Designing an antibody Fv against an Lrp/AsnC ligand binding domain

How does an antibody grip a surface where acidic, basic and greasy side chains lie side by side? Burying a charged group costs it its water, so covering the nonpolar patches means finding partners for their polar neighbours. That is the problem posed by this site on an Lrp/AsnC ligand binding domain-containing protein from Rhodobacterales.

Target sequence: MNTVFIQIRCKPGSTYAVADEIALRENYAELHSTSGDWDLLLKLYIPEGEDTGRFINDYILDIVGIERTHTILTFKAF

Starting Fv: VH: EVQLQQSGAELVKPGSSVKISCKTSGDTSTPPSMNWVKQSHGKSLEWIGNIISTIRFERYNQKFKGKATLTVDKSSSTAYIQLNSLTSEDSAVYYCARRRYDGDDYSAYTFAYWGQGTTLTVSS VL: DIVMTQSPASLSASVGDTVTITCRASEFVDDYLTWYQQKQGGSPQLLVYAASTLADAVPSRFSGSGSGTQFSLKINRLQPEDFGTYYCQHGSTYPLAFGGGTKLEIK

Here is the predicted structure of the unmutated complex.
């Protein structure tokens, strides 16, 4: 399992709807609302053997209300 | 160009099941998100649901939950809809449809690619 | 669930006419509104998305407008190939839903 974090910026008024969509899906570990330039922080588990970029892209692409995302790769958990 | 080729027309008896296929060809190598749409009597279109095989995610319109089951065979780039416990109300044309490739917000719900349709006739 | 209401259900017009088809959403859909054209015997084809953006290769005589709950598709200088059925579709939330269609026929 590889862990990534995804910062999500939603269209105005869409944050709860985006969060509800993510909650229907597997592989998310945590989802938090955040302050600043981003609205949500998603902790996502990527199954071993999956292409990381494709998996994230397919995870995000059919969620209505996302304006943009930023992926944070991780290397080591302490 | 992306092309969607559906299986041929089906004539079936009430109470049976049917499985309709939709094969993707063109410039994509993996099965993408696939949507299914029902058109009754050349009238209104009804969205049945979608499947994203990469993330093992399926969503159904509540009206079709228990009626329809969506699957994908990634090795053949083929999506399937199975319809169970068929009645005359299930007689319709069934389409597979795919969104645009380009990842903007409007792509998720905008169907740029459609199969040719599969006519299902359920007769007693 | 959001209900899409199209009007009129059918429309007779002559080549060269200008026609307008309307679509109303039961709830706010912003500009998540798509128009499709379906010719006799064919599959639906993407015509307009994002309420007003023409799909590739769609003639400029087509135009979409509106936002929120009220939307229109306008066809100027109607051509023989424009006859068929037009559907609106919202994409603001699941389930996705289509309007009942507007059949455009030769007068």
């Amino acid at each position: 399992m590889n862990t990534v974090f995804i910062q999500i910026r939603c269209k105005p008024g869409s944050t709860y709807a985006v969060a509800d969509e993510i909650a229907l899906r597997e592989n998310y570990a945590e989802l938090h609302s955040t302050s600043g330039d981003w609205d949500l922080l998603l902790k996502l588990y990527i199954p071993e053997g999956e292409d990381t970029g494709r998996f994230i892209n397919d995870y995000i692409l059919d969620i209505v209300g996302i304006e943009r995302t930023h992926t944070i790769l991780t290397f080591k958990a302490f | 160009e992306v092309q969607l080729q559906q299986s041929g027309a089906e004539l079936v008896k009430p109470g049976s099941s049917v499985k309709i296929s939709c094969k993707t060809s063109g410039d994509t190598s993996t099965p993408p998100s696939m949507n299914w749409v029902k058109q009754s009597h050349g009238k209104s279109l009804e969205w049945i649901g979608n499947i994203i095989s990469t993330i093992r995610f399926e969503r159904y319109n509540q009206k079709f939950k228990g009626k329809a089951t969506l699957t994908v065979d990634k090795s053949s780039s083929t999506a399937y809809i199975q319809l169970n416990s068929l009645t005359s109300e299930d007689s319709a044309v069934y389409y597979c449809a795919r969104r645009r490739y380009d990842g903007d917000d409007y792509s998720a719900y905008t169907f740029a690619y459609w199969g040719q349709g599969t006519t299902l006739t359920v007769s007693s | 669930d959001i209900v899409m209401t199209q009007s009129p259900a059918s429309l007779s017009a002559s080549v060269g006419d200008t026609v307008t088809i309307t679509c109303r959403a039961s709830e706010f859909v912003d500009d998540y509104l798509t128009w499709y054209q379906q010719k006799q015997g064919g599959s639906p084809q993407l015509l307009v998305y994002a309420a007003s953006t023409l799909a590739d290769a769609v003639p400029s005589r087509f135009s979409g407008s509106g936002s929120g709950t009220q939307f229109s598709l306008k066809i100027n200088r109607l051509q023989p190939e424009d006859f068929g059925t037009y559907y609106c579709q919202h994409g603001s939330t699941y389930p996705l839903a289509f309007g009942g269609g507007t059949k455009l026929e030769i007068k």

Binder residues carry H: or L: for the heavy or light chain, and target residues have no prefix. Numbering runs sequentially along each chain and follows no antibody scheme. All structures and binding outcomes here are computed, and none is measured.

The site includes helical residues E21, L24, R54, F55, D58, Y59 and L61, and loop residues K11, R25, E50, D62, V64 and G65. Each variant is built on, and compared with, the best design so far, called the parent.

Problem: What is the binding verdict on H:S29D with H:P32G, both in CDR-H1?

Solution: Favorable, with stronger predicted binding. Neither original residue has a steady contact. H:G32 now hydrogen-bonds to D58 through its backbone, while H:D29 only grazes R54. Elsewhere, H:I52 settles against D58 and the framework residue H:K74 forms a salt bridge with E50. Replacing proline frees the backbone and supplies an amide hydrogen, which may help, but the substitutions share the credit. Both are carried forward.

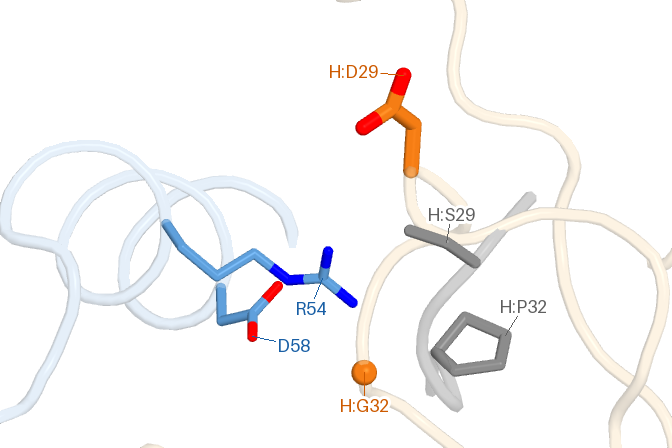
H:P32G and H:S29D near R54 and D58, with old side chains gray, new ones orange and target residues blue. These views use one predicted model apiece and draw its polar contacts as dashes; the text counts only contacts that most of the models share.

Problem: What does H:Y109H, in CDR-H3, do to affinity for the target?

Solution: It raises the predicted affinity. The tyrosine merely brushes V64, whereas histidine lies against D62 and hydrogen-bonds to its backbone. Hydrogen bonds also appear from H:S33 to D62 and from H:R99 to the L61 backbone, and H:D105 meets K11. The smaller polar ring probably fits this loop more closely. This variant becomes the parent.

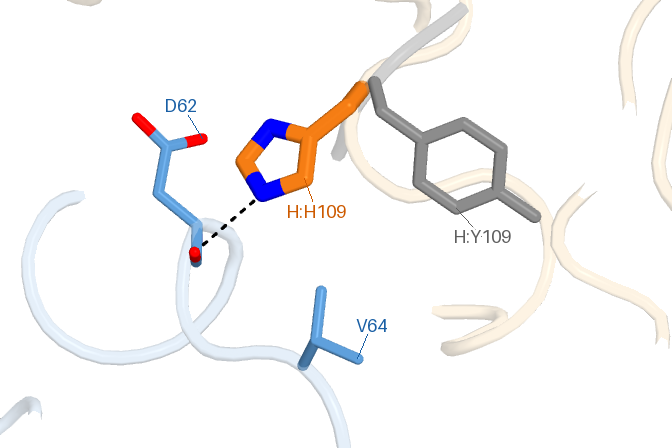
H:Y109H with target residues D62 and V64.

Problem: Can the variant with H:D105M in CDR-H3 and L:S92Y in CDR-L3 out-bind the parent?

Solution: No, it is predicted to fall short. H:D105 forms a salt bridge with K11 and a hydrogen bond to the G65 backbone. Methionine can make neither and keeps only contact with I66. Light-chain position 92 skims V64 with either residue. L:D30 gains a salt bridge to K11, but H:S33 loses its bond to D62. Removing the aspartate is the likelier cause, though it is not tested alone, and the parent stays.

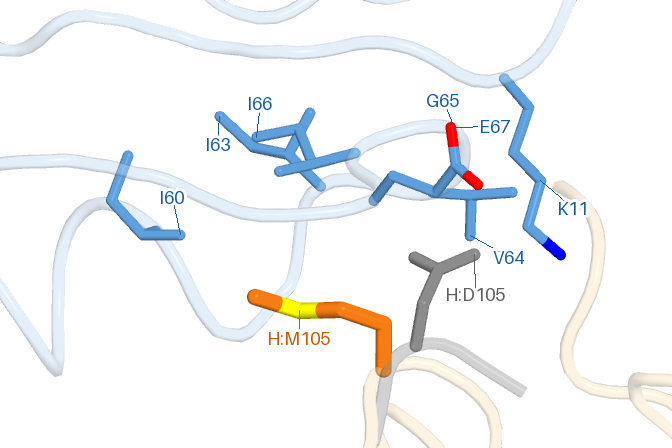
H:D105M beside the target stretch from I63 to E67, with K11 and I60.

Problem: Is the variant with H:D29S in CDR-H1 and H:F57Y in CDR-H2 better, worse or the same?

Solution: About the same in predicted binding. Position 29 stays at the fringe of R54. H:F57 rests on L24 and R25, while tyrosine keeps R25 and trades L24 for a hydrogen bond to E21. This looks like an even exchange and hints that the aspartate at 29 is dispensable, although opposing effects could cancel. Neither substitution is kept.

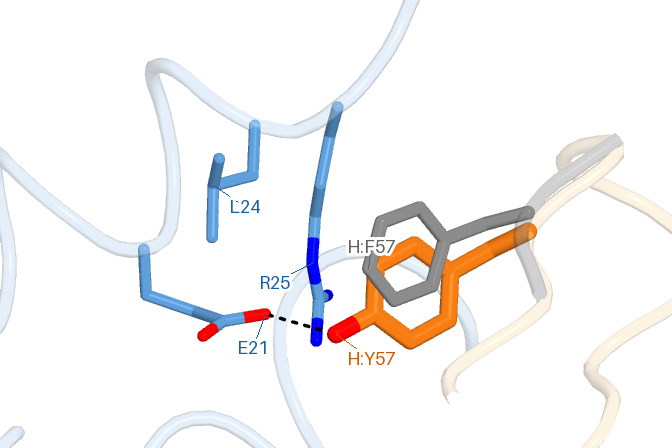
H:F57Y with target residues E21, L24 and R25.

Problem: Which direction does affinity move with H:A108W, in CDR-H3?

Solution: Downward, in the prediction. Alanine sits at the edge of L61 and V64, yet the much larger tryptophan finds no steady contact. H:S33 and H:R99 lose their polar links to D62, and H:T54 no longer lies against D58. New contacts, including a salt bridge from H:R59 to D62, do not compensate. The bulky ring probably displaces its neighbours, and alanine stays.

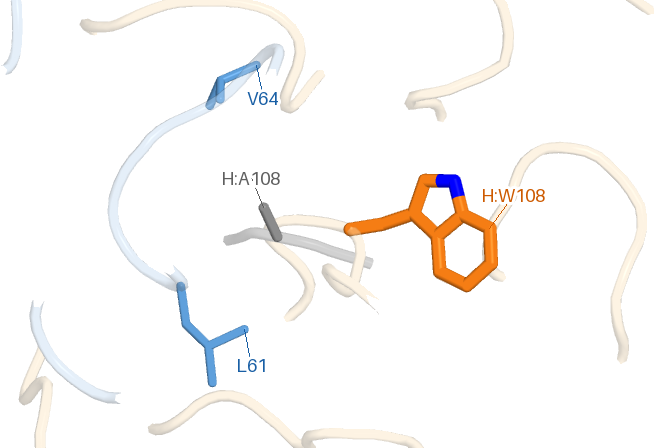
H:A108W with target residues L61 and V64.

Problem: Does H:I55L, in CDR-H2, reduce binding?

Solution: No, predicted binding holds. Isoleucine touches R25, F55 and Y59, and leucine keeps the two aromatic partners. Covering those rings with an aliphatic side chain seems to matter more than where it branches. The parent is unchanged.

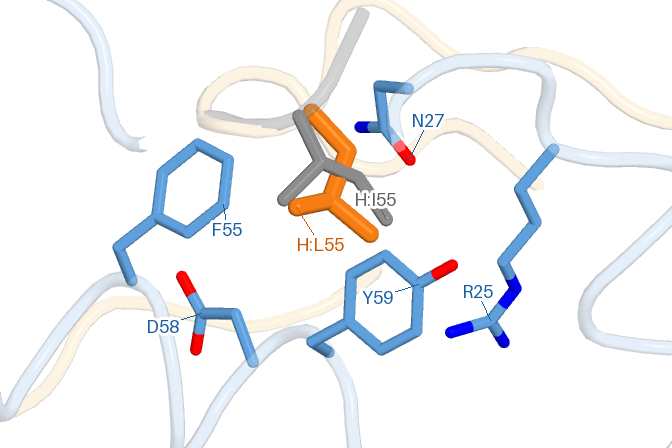
H:I55L among target residues R25, N27, F55, D58 and Y59.

Problem: What is the verdict on H:R99L, in CDR-H3?

Solution: Unfavorable, with weaker predicted binding. Arginine lies along L61, hydrogen-bonds to its backbone and forms a salt bridge with D62. Leucine makes only glancing contact with them. H:H109 also loses its close fit against D62, while the H:I55 backbone gains a hydrogen bond to N27. The loss may come from arginine's contacts going unreplaced, together with the disturbed histidine. Leucine is not kept.

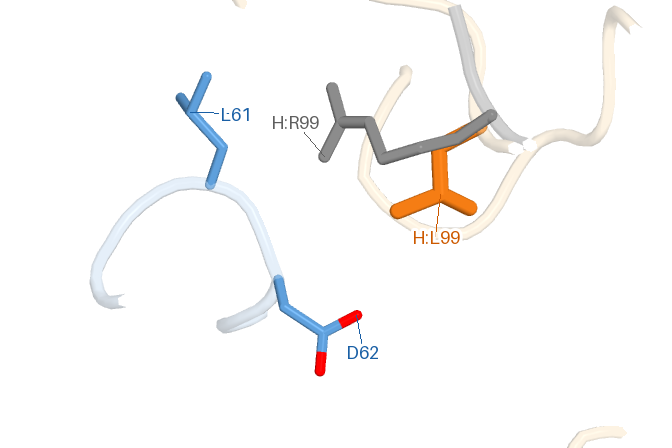
H:R99L with target residues L61 and D62.

Problem: What does H:R99F, at the same position, do to affinity?

Solution: Nothing meaningful; predicted affinity holds steady. Phenylalanine has no stable contact, so arginine's bonds cannot be indispensable. Here H:R59 takes up a salt bridge with D62 and H:Y106 covers L61, which may explain the difference from leucine. Yet the contacts of H:S33 with D62, H:F57 with L24 and H:D105 with K11 also suffer, so the explanation is incomplete. Arginine remains.

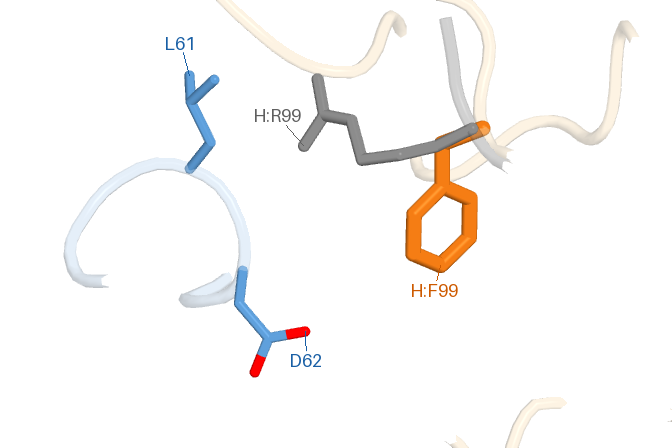
H:R99F with target residues L61 and D62.

Problem: Can the variant with H:T54S and H:R59K, both in CDR-H2, out-bind the parent?

Solution: No, the prediction is a tie. Serine preserves threonine's hydrogen bond to D58 but, lacking the methyl group, gives up the close fit against F55 and D58. Lysine does not maintain arginine's salt bridge with E21, and H:F57 slips off L24. These contacts apparently contribute little on balance. Neither substitution is adopted.

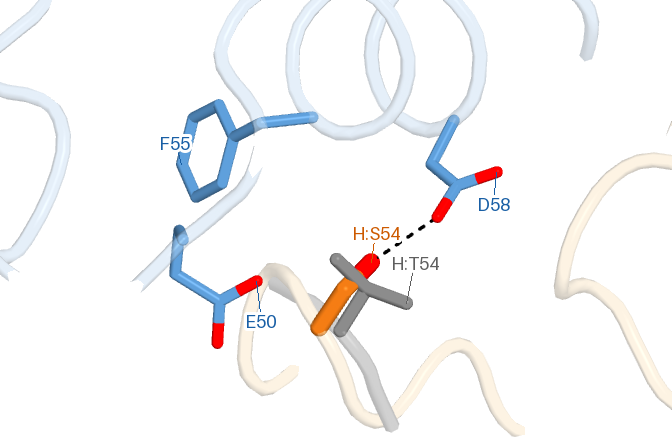
H:T54S with target residues E50, F55 and D58.

Problem: Is the variant with H:G32V in CDR-H1 and L:Y32H in CDR-L1 better, worse or the same?

Solution: Far worse in predicted binding. Valine loses glycine's backbone hydrogen bond to D58, perhaps because its branched side chain restricts the loop. On the light chain, histidine keeps tyrosine's contact with V64 but loses its hydrogen bonds to K11 and the G65 backbone. H:D105 and H:Y106 also ease away from K11. Separate parts of the interface suffer together, so the blame cannot be divided. The parent stands.

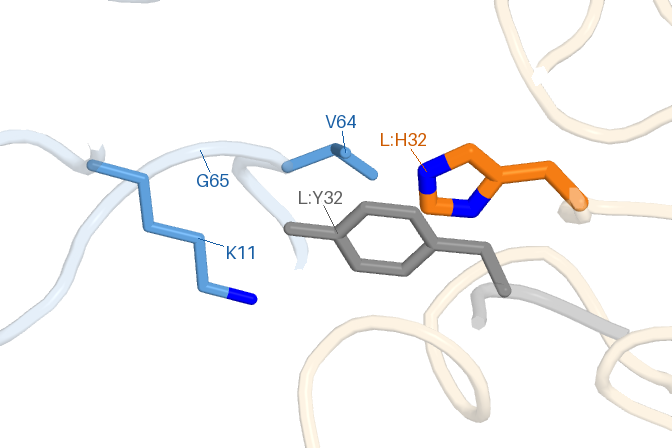
L:Y32H with target residues K11, V64 and G65.

Problem: Which way does affinity move with H:R56H, in CDR-H2?

Solution: Nowhere; the predicted value stays put. Neither residue holds a steady contact in this comparison, which probably explains the tolerance. A new backbone hydrogen bond from H:I55 to N27 brings no clear benefit, and arginine is retained.

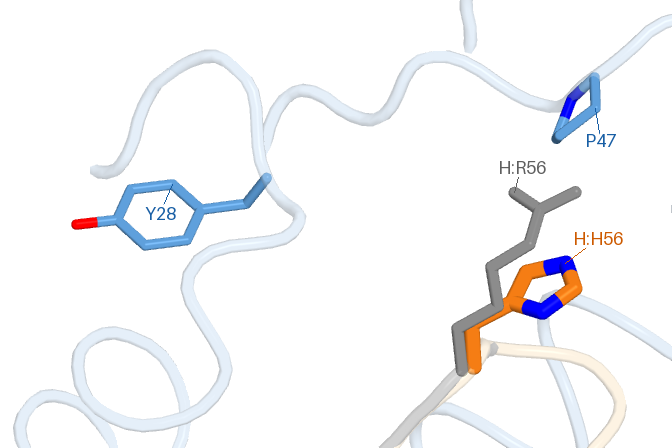
H:R56H with target residues Y28 and P47.

Problem: Does H:I52T with H:T54R, both in CDR-H2, reduce binding?

Solution: No, it increases predicted binding. Position 52 lies against D58 with either residue. At 54, threonine touches F55 and hydrogen-bonds to D58, while arginine keeps both neighbours and forms salt bridges with E50 and D58. It also lies against the target's own R54, where the nearby acids may offset the repulsion. The new contacts point to arginine, though this pair does not isolate it. Both substitutions enter the parent.

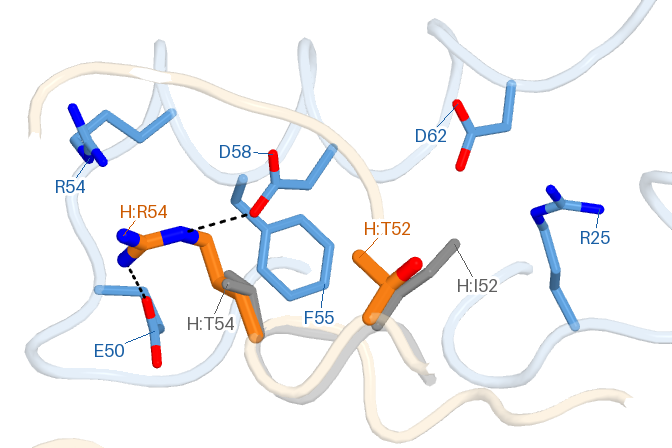
H:T54R and H:I52T with target residues including E50, R54, F55 and D58.

Problem: What is the verdict on L:Y32D in CDR-L1 with L:S92A in CDR-L3?

Solution: Unfavorable, as predicted binding weakens. Aspartate gives up tyrosine's contact with V64 and scarcely reaches K11, despite their opposite charges. Position 92 remains marginal to V64. H:D105 loses its bonds to K11 and the G65 backbone, and gains around L61, D62 and V64 do not make up the difference. An added acid may unsettle the existing pairing with K11. Both substitutions are dropped.

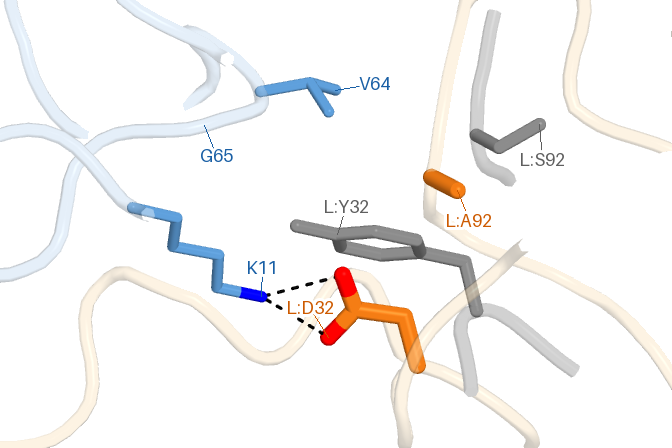
L:Y32D and L:S92A with target residues K11, V64 and G65.

Problem: What does H:R54K, in CDR-H2, do to affinity?

Solution: It lowers the predicted affinity sharply. Lysine retains the E50 salt bridge and the F55 contact, but loses D58 and no longer lies against the target's R54. H:I55 also leaves D58. Arginine's broad, flat guanidinium group can probably span the acids in a way that lysine's compact tip cannot, so positive charge alone is not enough. Arginine stays.

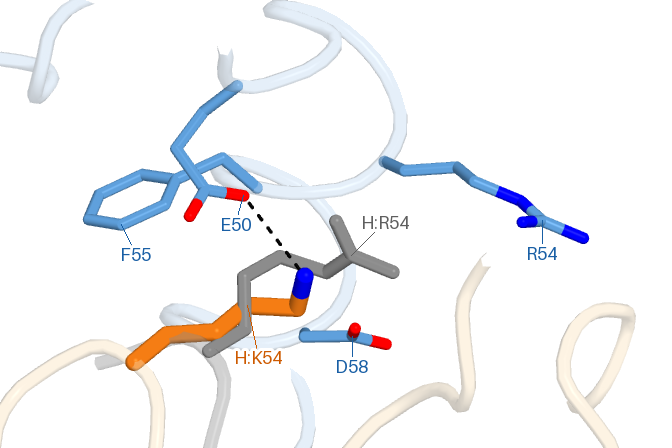
H:R54K with target residues E50, R54, F55 and D58.

Problem: Can the H:S33N variant, altered in CDR-H1, out-bind the parent?

Solution: No, it falls short in the prediction. Both serine and asparagine hydrogen-bond to D62, but with asparagine present H:H109 loses its close fit against that residue. The larger amide may crowd a shared space. Serine is kept.

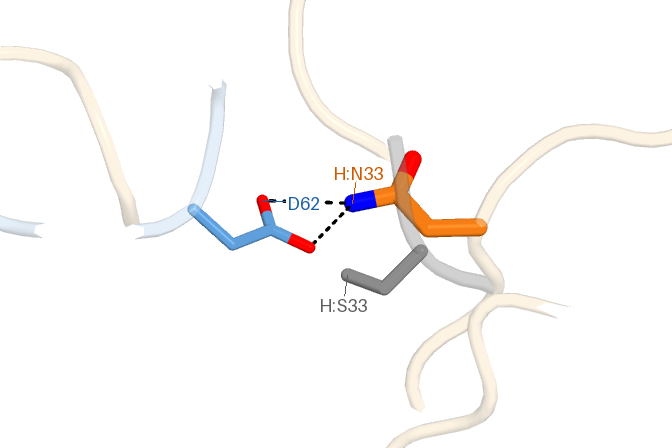
H:S33N with target residue D62.

The best design overall carries H:S29D, H:P32G, H:I52T, H:T54R and H:Y109H. It is predicted to bind far better than the start, with a confidently modelled interface. That model also shows salt bridges from H:D29 to R54 and from H:R56 to E26, although variants replacing those binder residues tied with their parent.

Final Fv: VH: EVQLQQSGAELVKPGSSVKISCKTSGDTDTPGSMNWVKQSHGKSLEWIGNITSRIRFERYNQKFKGKATLTVDKSSSTAYIQLNSLTSEDSAVYYCARRRYDGDDYSAHTFAYWGQGTTLTVSS VL: DIVMTQSPASLSASVGDTVTITCRASEFVDDYLTWYQQKQGGSPQLLVYAASTLADAVPSRFSGSGSGTQFSLKINRLQPEDFGTYYCQHGSTYPLAFGGGTKLEIK

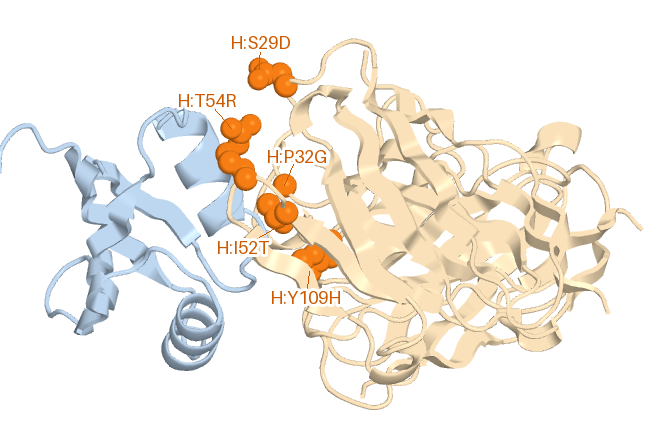
The final complex, with the target pale blue, the binder pale orange and side chains that differ from the start as orange spheres.

What does this target want from a binder? The predictions favor polar partners shaped to fit its acids. Around E50 and D58, that means arginine at H:54, with a flexible glycine at H:32 offering its backbone. Around D62, it means a small serine at H:33 and histidine at H:109. Arginine also suits H:99, where phenylalanine is tolerated and leucine is not.

On the evidence of paired substitutions, the predictions favor aspartate at H:105 for K11 and the G65 backbone, and tyrosine at L:32 beside V64. Isoleucine or leucine at H:55 covers F55 and Y59, while H:29, H:56, H:57 and H:59 appear to allow some latitude. The changes to avoid are tryptophan at H:108, asparagine at H:33 and lysine at H:54, the last two a reminder that keeping a hydrogen bond or a charge does not guarantee keeping the fit.